Scientist: The target is a bacterial RelE/ParE family toxin from a type II toxin-antitoxin system, with this sequence: MIRSFKDKTTEAVSTGKAPKGFPADLLRTAQRKLFMLDNATELMDLGVPPGNRLEALKGDRAGQYSIRINEQFRVCFRWTDGGADDVEITDYH

The starting design is an 84-residue minibinder: SRERYRRMSLEELRRLAARNKRRKERYEARVRELEARLAELEARGASEDEVFRTLMEISAAELNAAKGATIHRYAMEEIERRLQ

The predicted pose of the binder on its target:
Amino acid sequence: MIRSFKDKTTEAVSTGKAPKGFPADLLRTAQRKLFMLDNATELMDLGVPPGNRLEALKGDRAGQYSIRINEQFRVCFRWTDGGADDVEITDYH
Amino acid sequence: SRERYRRMSLEELRRLAARNKRRKERYEARVRELEARLAELEARGASEDEVFRTLMEISAAELNAAKGATIHRYAMEEIERRLQ
């Protein structure tokens, strides 16, 4: 379950909207990943789909995880007690 | 979360593993069906709402397959631990 978003753009995408300036070619994949994250009850369930490439982040993002949208973009989040916090779509290349 | 498996009988673990292997397989087949439907919707220019709903169904089916795979794996690991 998503408990919080880092920004309004990510929140809008999660509801099926196309925010101004959001890359149109990312929209459907981002919506699919956000919906999967919102319905996940266990972190490791997100690691089973091979395209997700679930990763524990390091450095300045230590304590976060990501799942892949494409080669350039990821959904980043913190995971506690069956839920996700500070969910954001991030350019992460 | 792994503790519940250690409290289950070997018979219960085997039933749980078998059930969740079938759940995984059922939802994987559902994903393939829905992906084919999505391709058909896109080819005929279906509305954005129809496409979005189908994407949500795919994500739900993928998550159910992943849940089945996870539970099956944990149950099998506990069975194997006891048989050592």

How does it sit on the target?

Colleague: Mainly through its third helix. All the structures and binding effects here come from computation, not measurement. Binder residues Val51, Phe52, Leu55, Met56 and Ser59 lie along the target helix carrying Arg28, Gln31, Arg32 and Phe35. Further on, the binder's Leu63, Ala66 and Lys67 meet the target stretch from Asn39 to Val48. Salt bridges join binder Glu35 and Glu62 to target Arg32, binder Glu42 to target Arg28, and binder Lys67 to target Asp45.

Scientist: What does the substitution A66V do in the binder's third helix?

Colleague: The mutant ranks lower than its parent, the starting design. Ala66 rests against the target's Val48, and with valine there is no reliable prediction of how the chains meet. A branched side chain may need more room than this spot offers.

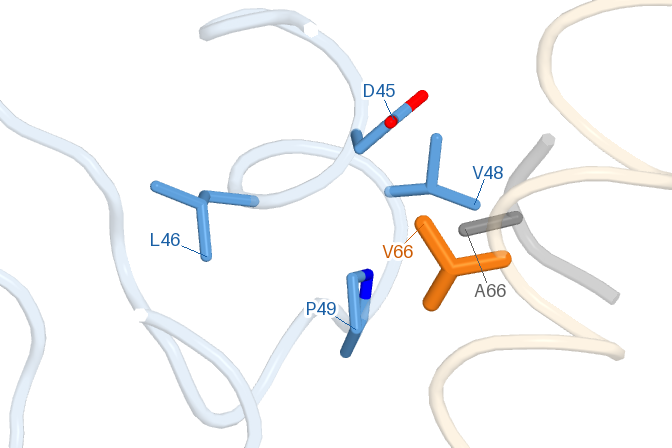
A66V, with the old side chain in gray, the new one in orange, and target residues Asp45, Leu46, Val48 and Pro49 in blue. Each close-up shows one of several predicted models, with close polar atoms joined by dashes; the discussion ignores those that don't recur across predictions.

Scientist: And E62Q, in the same helix?

Colleague: It ranks far higher and becomes the parent. Glu62 pairs with the target's Arg32 and touches Met36, whereas the similarly sized but neutral glutamine lies against Pro49. The whole binder shifts. Its Asp49 replaces its Glu42 as the salt-bridge partner of target Arg28, its Phe52 leaves target Gly16 and gains Arg28 and Arg32, and its Leu55 moves off Arg28. Giving up a charge pair may free the helix to settle into a better overall fit.

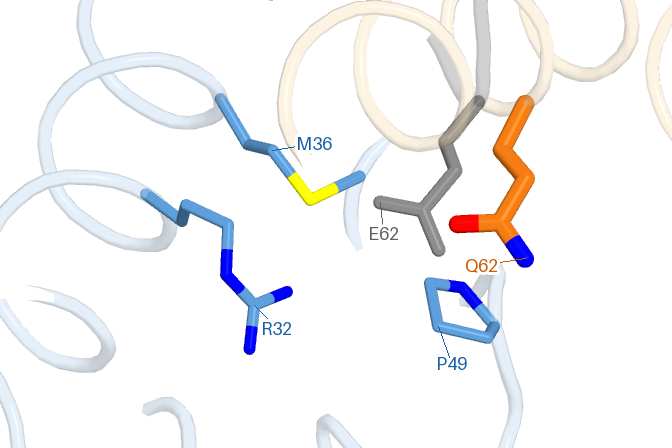
E62Q beside the target's Arg32, Met36 and Pro49.

Scientist: What about S1Y, in the loop at the binder's N-terminus?

Colleague: That ranks far lower than the new parent. Ser1 only grazes the target's Glu42, yet a large aromatic ring here leaves the binder's placement uncertain. So faint a contact does not explain the drop.

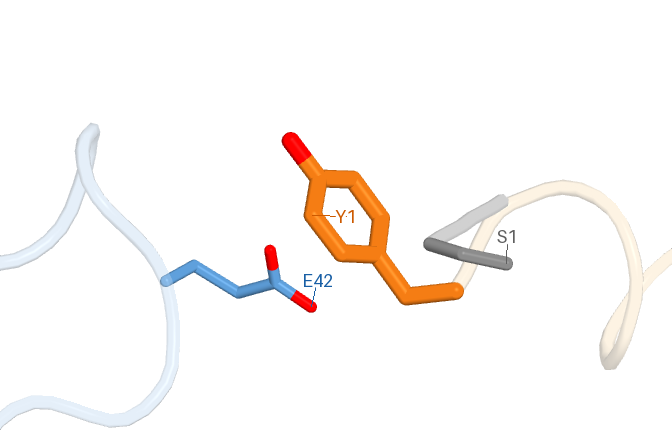
S1Y overlaid on the parent's pose, near target Glu42.

Scientist: How does D49S fare in the third helix?

Colleague: Far lower than the parent. Asp49 offers a negative charge to the target's Arg28, which serine cannot do, and the mutant has no dependable binding arrangement. The lost attraction is a plausible contributor.

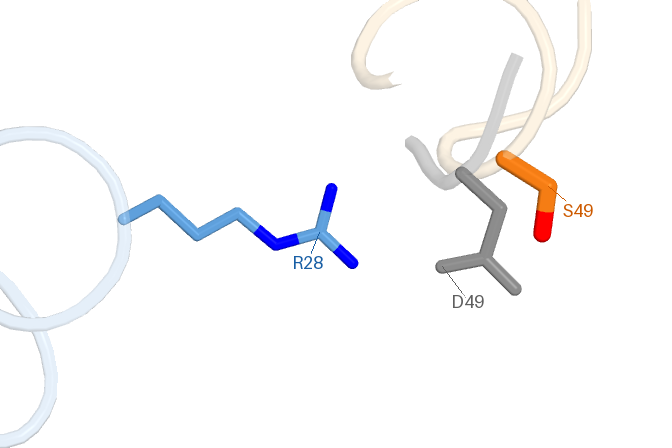
D49S superimposed on the parent's pose, with target Arg28.

Scientist: And R73F, toward the other end of that helix?

Colleague: It also ranks far lower. Arg73 lies against the target's Met44, while the phenylalanine mutant cannot be placed with confidence. Aromatic rings often suit methionine, but perhaps a rigid ring cannot follow the path of arginine's flexible chain.

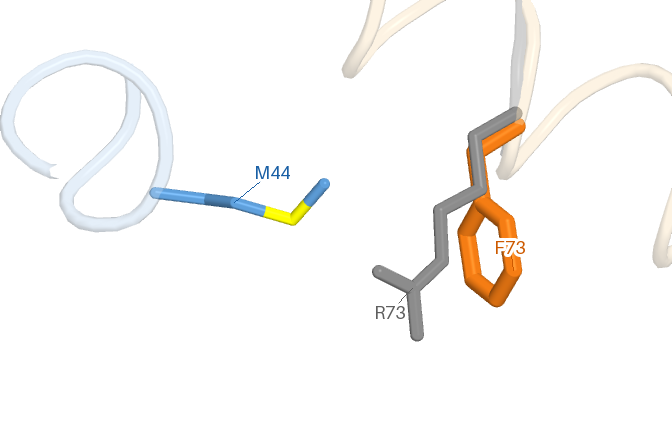
R73F laid over the parent's pose, next to target Met44.

Scientist: What does R73V give?

Colleague: Another mutant that ranks far lower, with no trustworthy model of the complex. Valine may be too short to reach the target's Met44. Both substitutions also remove a positive charge, so shape and charge cannot be separated here.

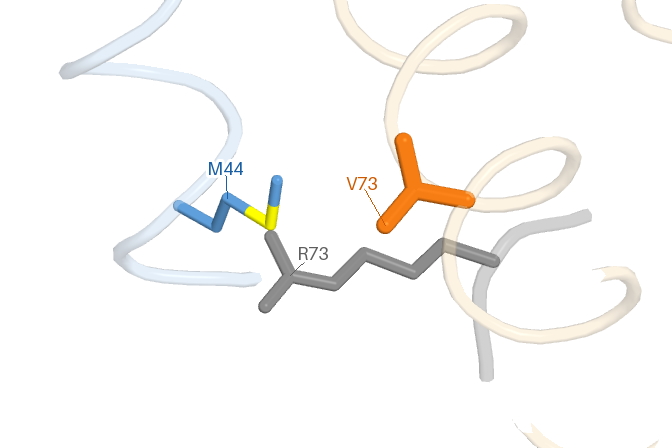
R73V and the target's Met44.

Scientist: What happens with L63Y, in the middle of the helix?

Colleague: The design ranks far lower. Leu63 nestles against the target's Asn39 and Ala40, where a helix gives way to a loop. With tyrosine no convincing docking emerges, which suggests that the ring is too bulky for that corner.

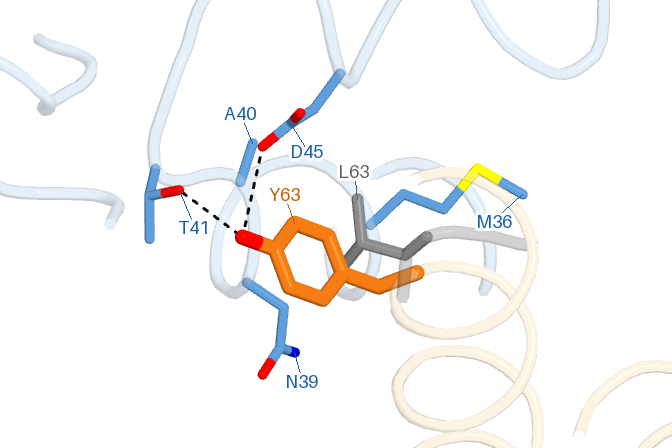
L63Y among target residues Met36, Asn39, Ala40, Thr41 and Asp45.

Scientist: And K67A, one turn along?

Colleague: This mutant ranks far lower too. In the parent, Lys67 donates a hydrogen bond to the backbone of the target's Asn39. Alanine has neither the reach nor the amino group, which may be why the binder's position becomes unclear.

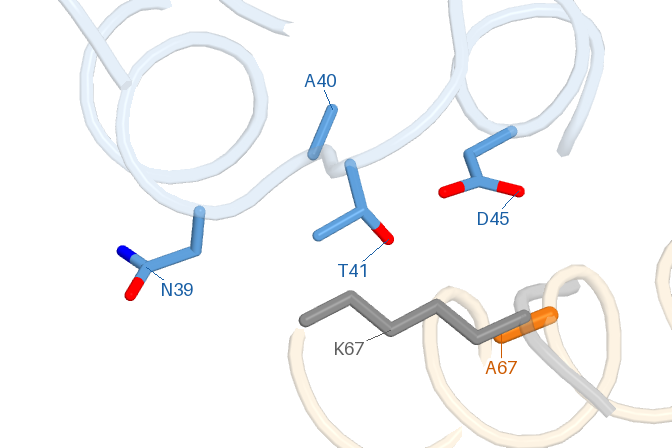
K67A overlaid on the parent's pose, with target Asn39, Ala40, Thr41 and Asp45.

Scientist: Back at binder position 49, what does D49L do?

Colleague: It ranks far lower. Leucine is shaped roughly like aspartate but cannot form its salt bridge with target Arg28, and the prediction settles on no reliable complex. Since neither a polar nor a hydrophobic neutral residue serves, the charge probably matters.

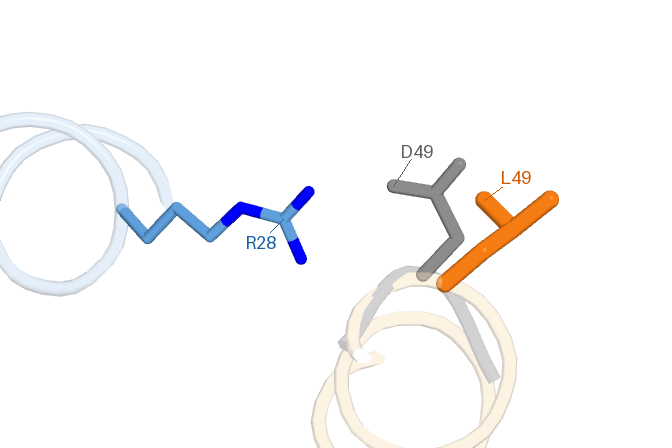
D49L superimposed on the parent's pose, beside target Arg28.

Scientist: How about K67R?

Colleague: Lower than the parent, although the charge is kept. Arginine hydrogen-bonds to the target's Thr41 in place of the Asn39 backbone. Contacts also disappear elsewhere: binder Phe52 with target Arg32, binder Thr70 with target Glu42, and binder Arg73 with target Met44. Accommodating the larger head group seems to disturb the fit along the helix.

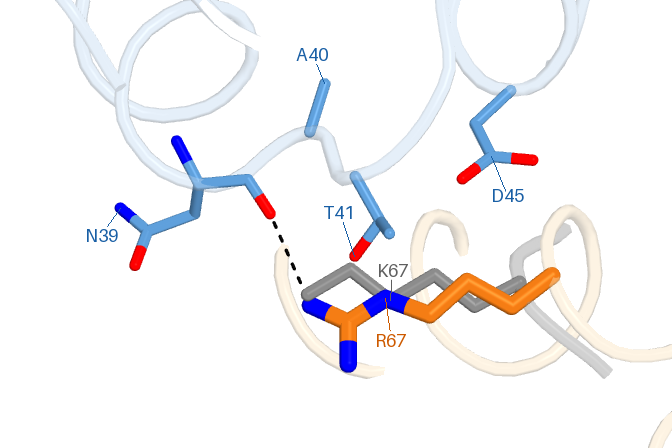
K67R with the target's Asn39, Ala40, Thr41 and Asp45.

Scientist: What happens with L63I?

Colleague: It ranks higher, so the parent now carries both E62Q and L63I. Isoleucine keeps leucine's contacts with target Asn39 and Ala40 and also reaches Asp45. Elsewhere, binder Leu55 gains a backbone hydrogen bond to target Arg32. Isoleucine is the same size as leucine but branches closer to the backbone, so the gain probably comes from shape.

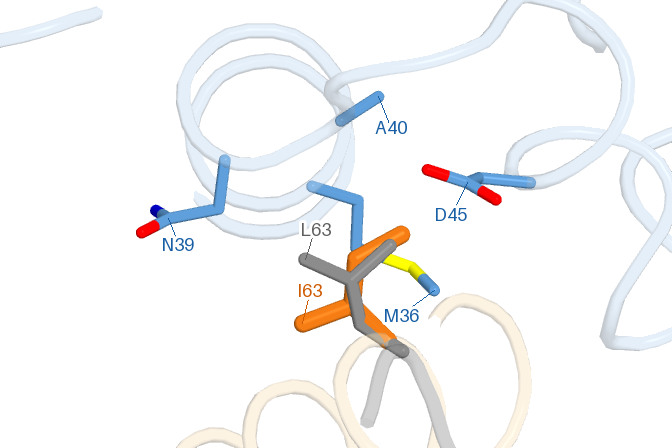
L63I among target residues Met36, Asn39, Ala40 and Asp45.

Scientist: And S59I, one turn earlier?

Colleague: Against this parent it ranks far lower. Ser59 hydrogen-bonds to the target's Arg32 and sits against Met36. Isoleucine removes the hydroxyl and adds bulk, and either could explain why the mutant lacks a well-defined placement.

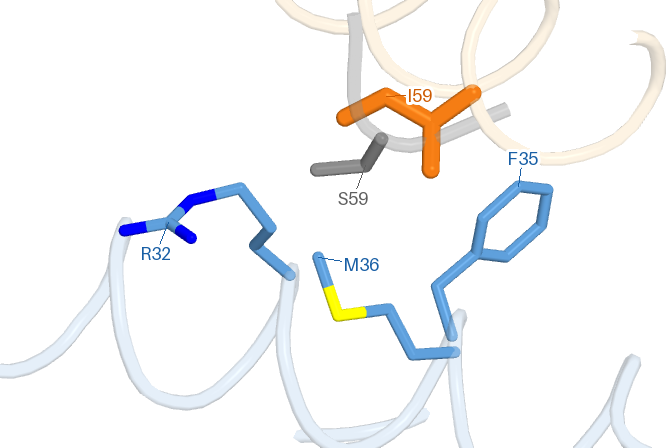
S59I facing the target's Arg32, Phe35 and Met36.

Scientist: What does S59L give?

Colleague: Again the mutant ranks far lower, with its docking unresolved. Leucine suits a helix better than isoleucine does, but it cannot replace serine's hydrogen bond to target Arg32 either. The site appears to want something small, polar or both.

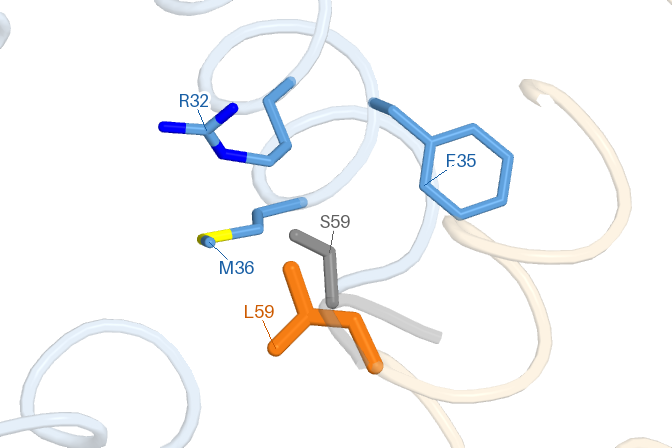
S59L alongside target Arg32, Phe35 and Met36.

Scientist: How does A66L compare?

Colleague: It ranks far lower. In this parent, the methyl group of Ala66 tucks against the target's Asp45 and Val48, and leucine yields no credible complex. As with valine, the extra bulk may hold the helix away from the surface.

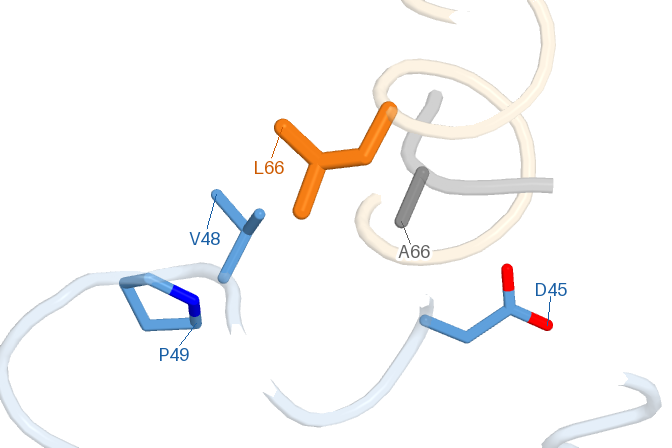
A66L near the target's Asp45, Val48 and Pro49.

Scientist: And L55A, earlier in the third helix?

Colleague: It ranks about level with the parent, which keeps its leucine. Alanine retains both the backbone hydrogen bond and the packing with target Arg32, so the longer side chain seems dispensable. The salt bridge from binder Asp49 to target Arg28 disappears at no evident cost, a warning that this bridge alone may not explain the results at position 49.

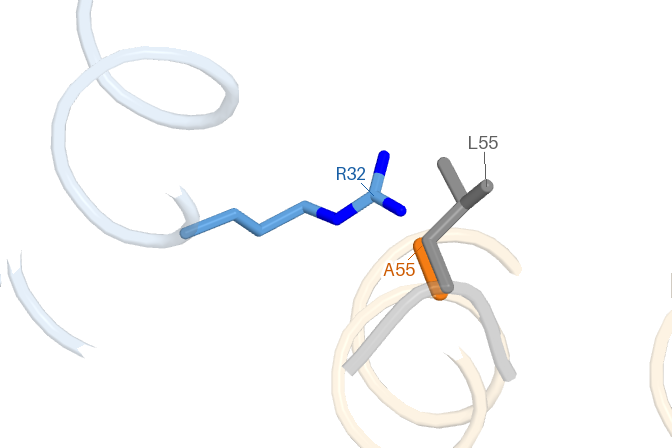
L55A next to target Arg32.

Scientist: What about K67H?

Colleague: Histidine there ranks lower. Like lysine in this parent, it lies against the target's Thr41 and Asp45, but its hydrogen bond goes to Asp45 instead of the Asn39 backbone. Binder Leu55 loses its backbone hydrogen bond to target Arg32, and binder Tyr74 loses touch with target Glu42. The shorter, mostly neutral ring apparently cannot stand in for lysine.

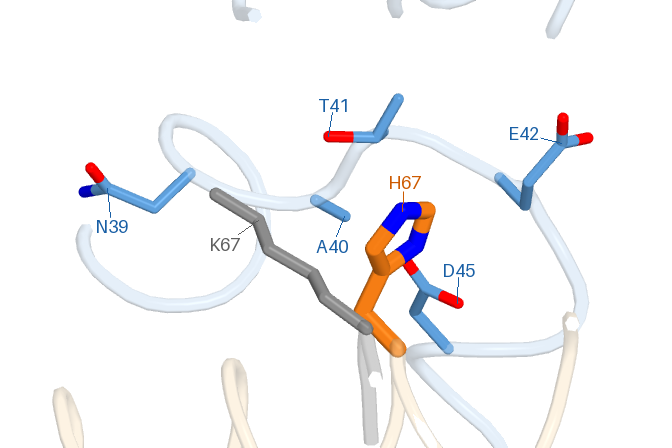
K67H with target residues Asn39, Ala40, Thr41, Glu42 and Asp45.

Scientist: And K67R, now that the parent has Ile63?

Colleague: It ranks lower in this background too. Arginine only skims the target's Thr41 and Asp45 and lacks lysine's bond to the Asn39 backbone. The backbone hydrogen bond from binder Leu55 to target Arg32 goes as well. No replacement at position 67 is predicted to keep the link to Asn39, which suggests that geometry counts beyond charge.

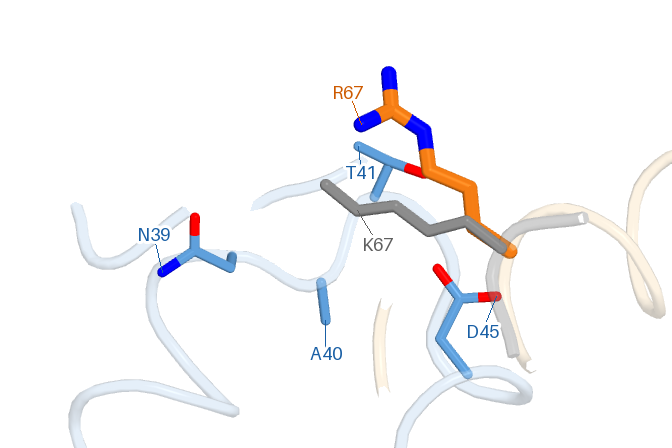
K67R beside the target's Asn39, Ala40, Thr41 and Asp45.

Scientist: What does A66E do?

Colleague: The mutant ranks far lower. Alanine's close fit against target Asp45 and Val48 gives way to an uncertain placement. Glutamate may repel Asp45, but since valine and leucine also lose ground, size is the simplest shared explanation.

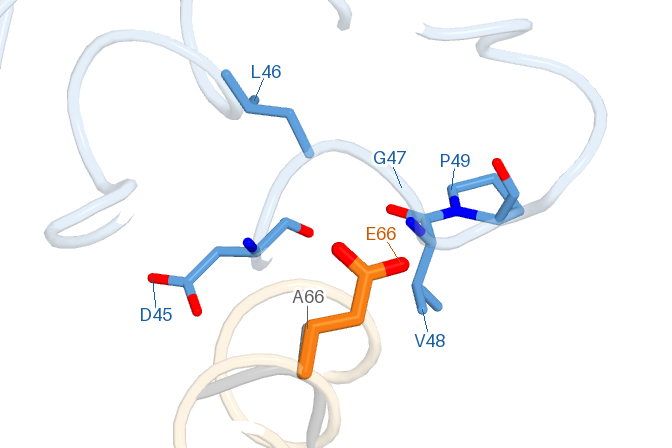
A66E laid over the parent's pose, with target Asp45, Leu46, Gly47, Val48 and Pro49.

Scientist: Which design is best overall?

Colleague: The one carrying E62Q and L63I. It ranks far higher than the start, and its interface is predicted with confidence. Its sequence is: SRERYRRMSLEELRRLAARNKRRKERYEARVRELEARLAELEARGASEDEVFRTLMEISAAQINAAKGATIHRYAMEEIERRLQ

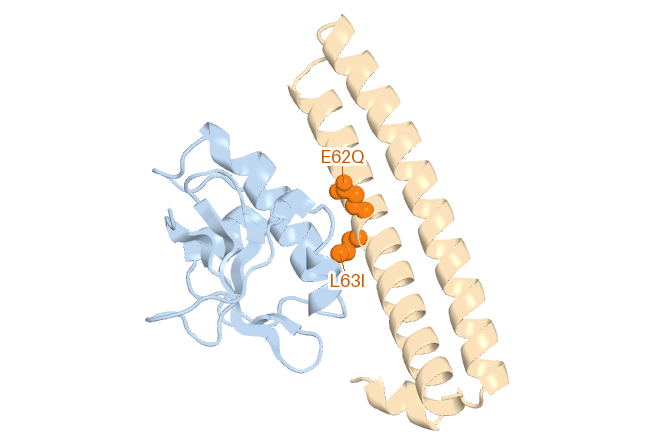
The whole final complex, with the target in pale blue, the binder in pale orange, and the side chains changed by E62Q and L63I as orange spheres.

Scientist: So what does this target want from a binder?

Colleague: The predictions favor a helix laid along the target surface from Arg28 to Pro49. At one end, binder Asp49 offers an acid to target Arg28, while binder Phe52, Met56 and Ala60 supply hydrophobic cover between Arg28 and Phe35. Binder position 55 accepts either leucine or alanine.

In the middle, they favor a small hydrogen-bonding serine at 59 facing target Arg32, neutral glutamine at 62 beside target Pro49, isoleucine at 63 against target Asn39, Ala40 and Asp45, alanine at 66 by target Val48, and lysine at 67 reaching the target's Asn39 backbone. At the far end, binder Thr70, Arg73 and Tyr74 meet target Glu42, Met44 and Asp45, though only Arg73 among those three is probed by substitution.

They disfavor added bulk at binder positions 59 and 66, tyrosine at 1 or 63, serine or leucine at 49, hydrophobic replacements for Arg73, and even a conservative swap of Lys67. Across this surface, a close overall fit appears to count for more than keeping every possible salt bridge.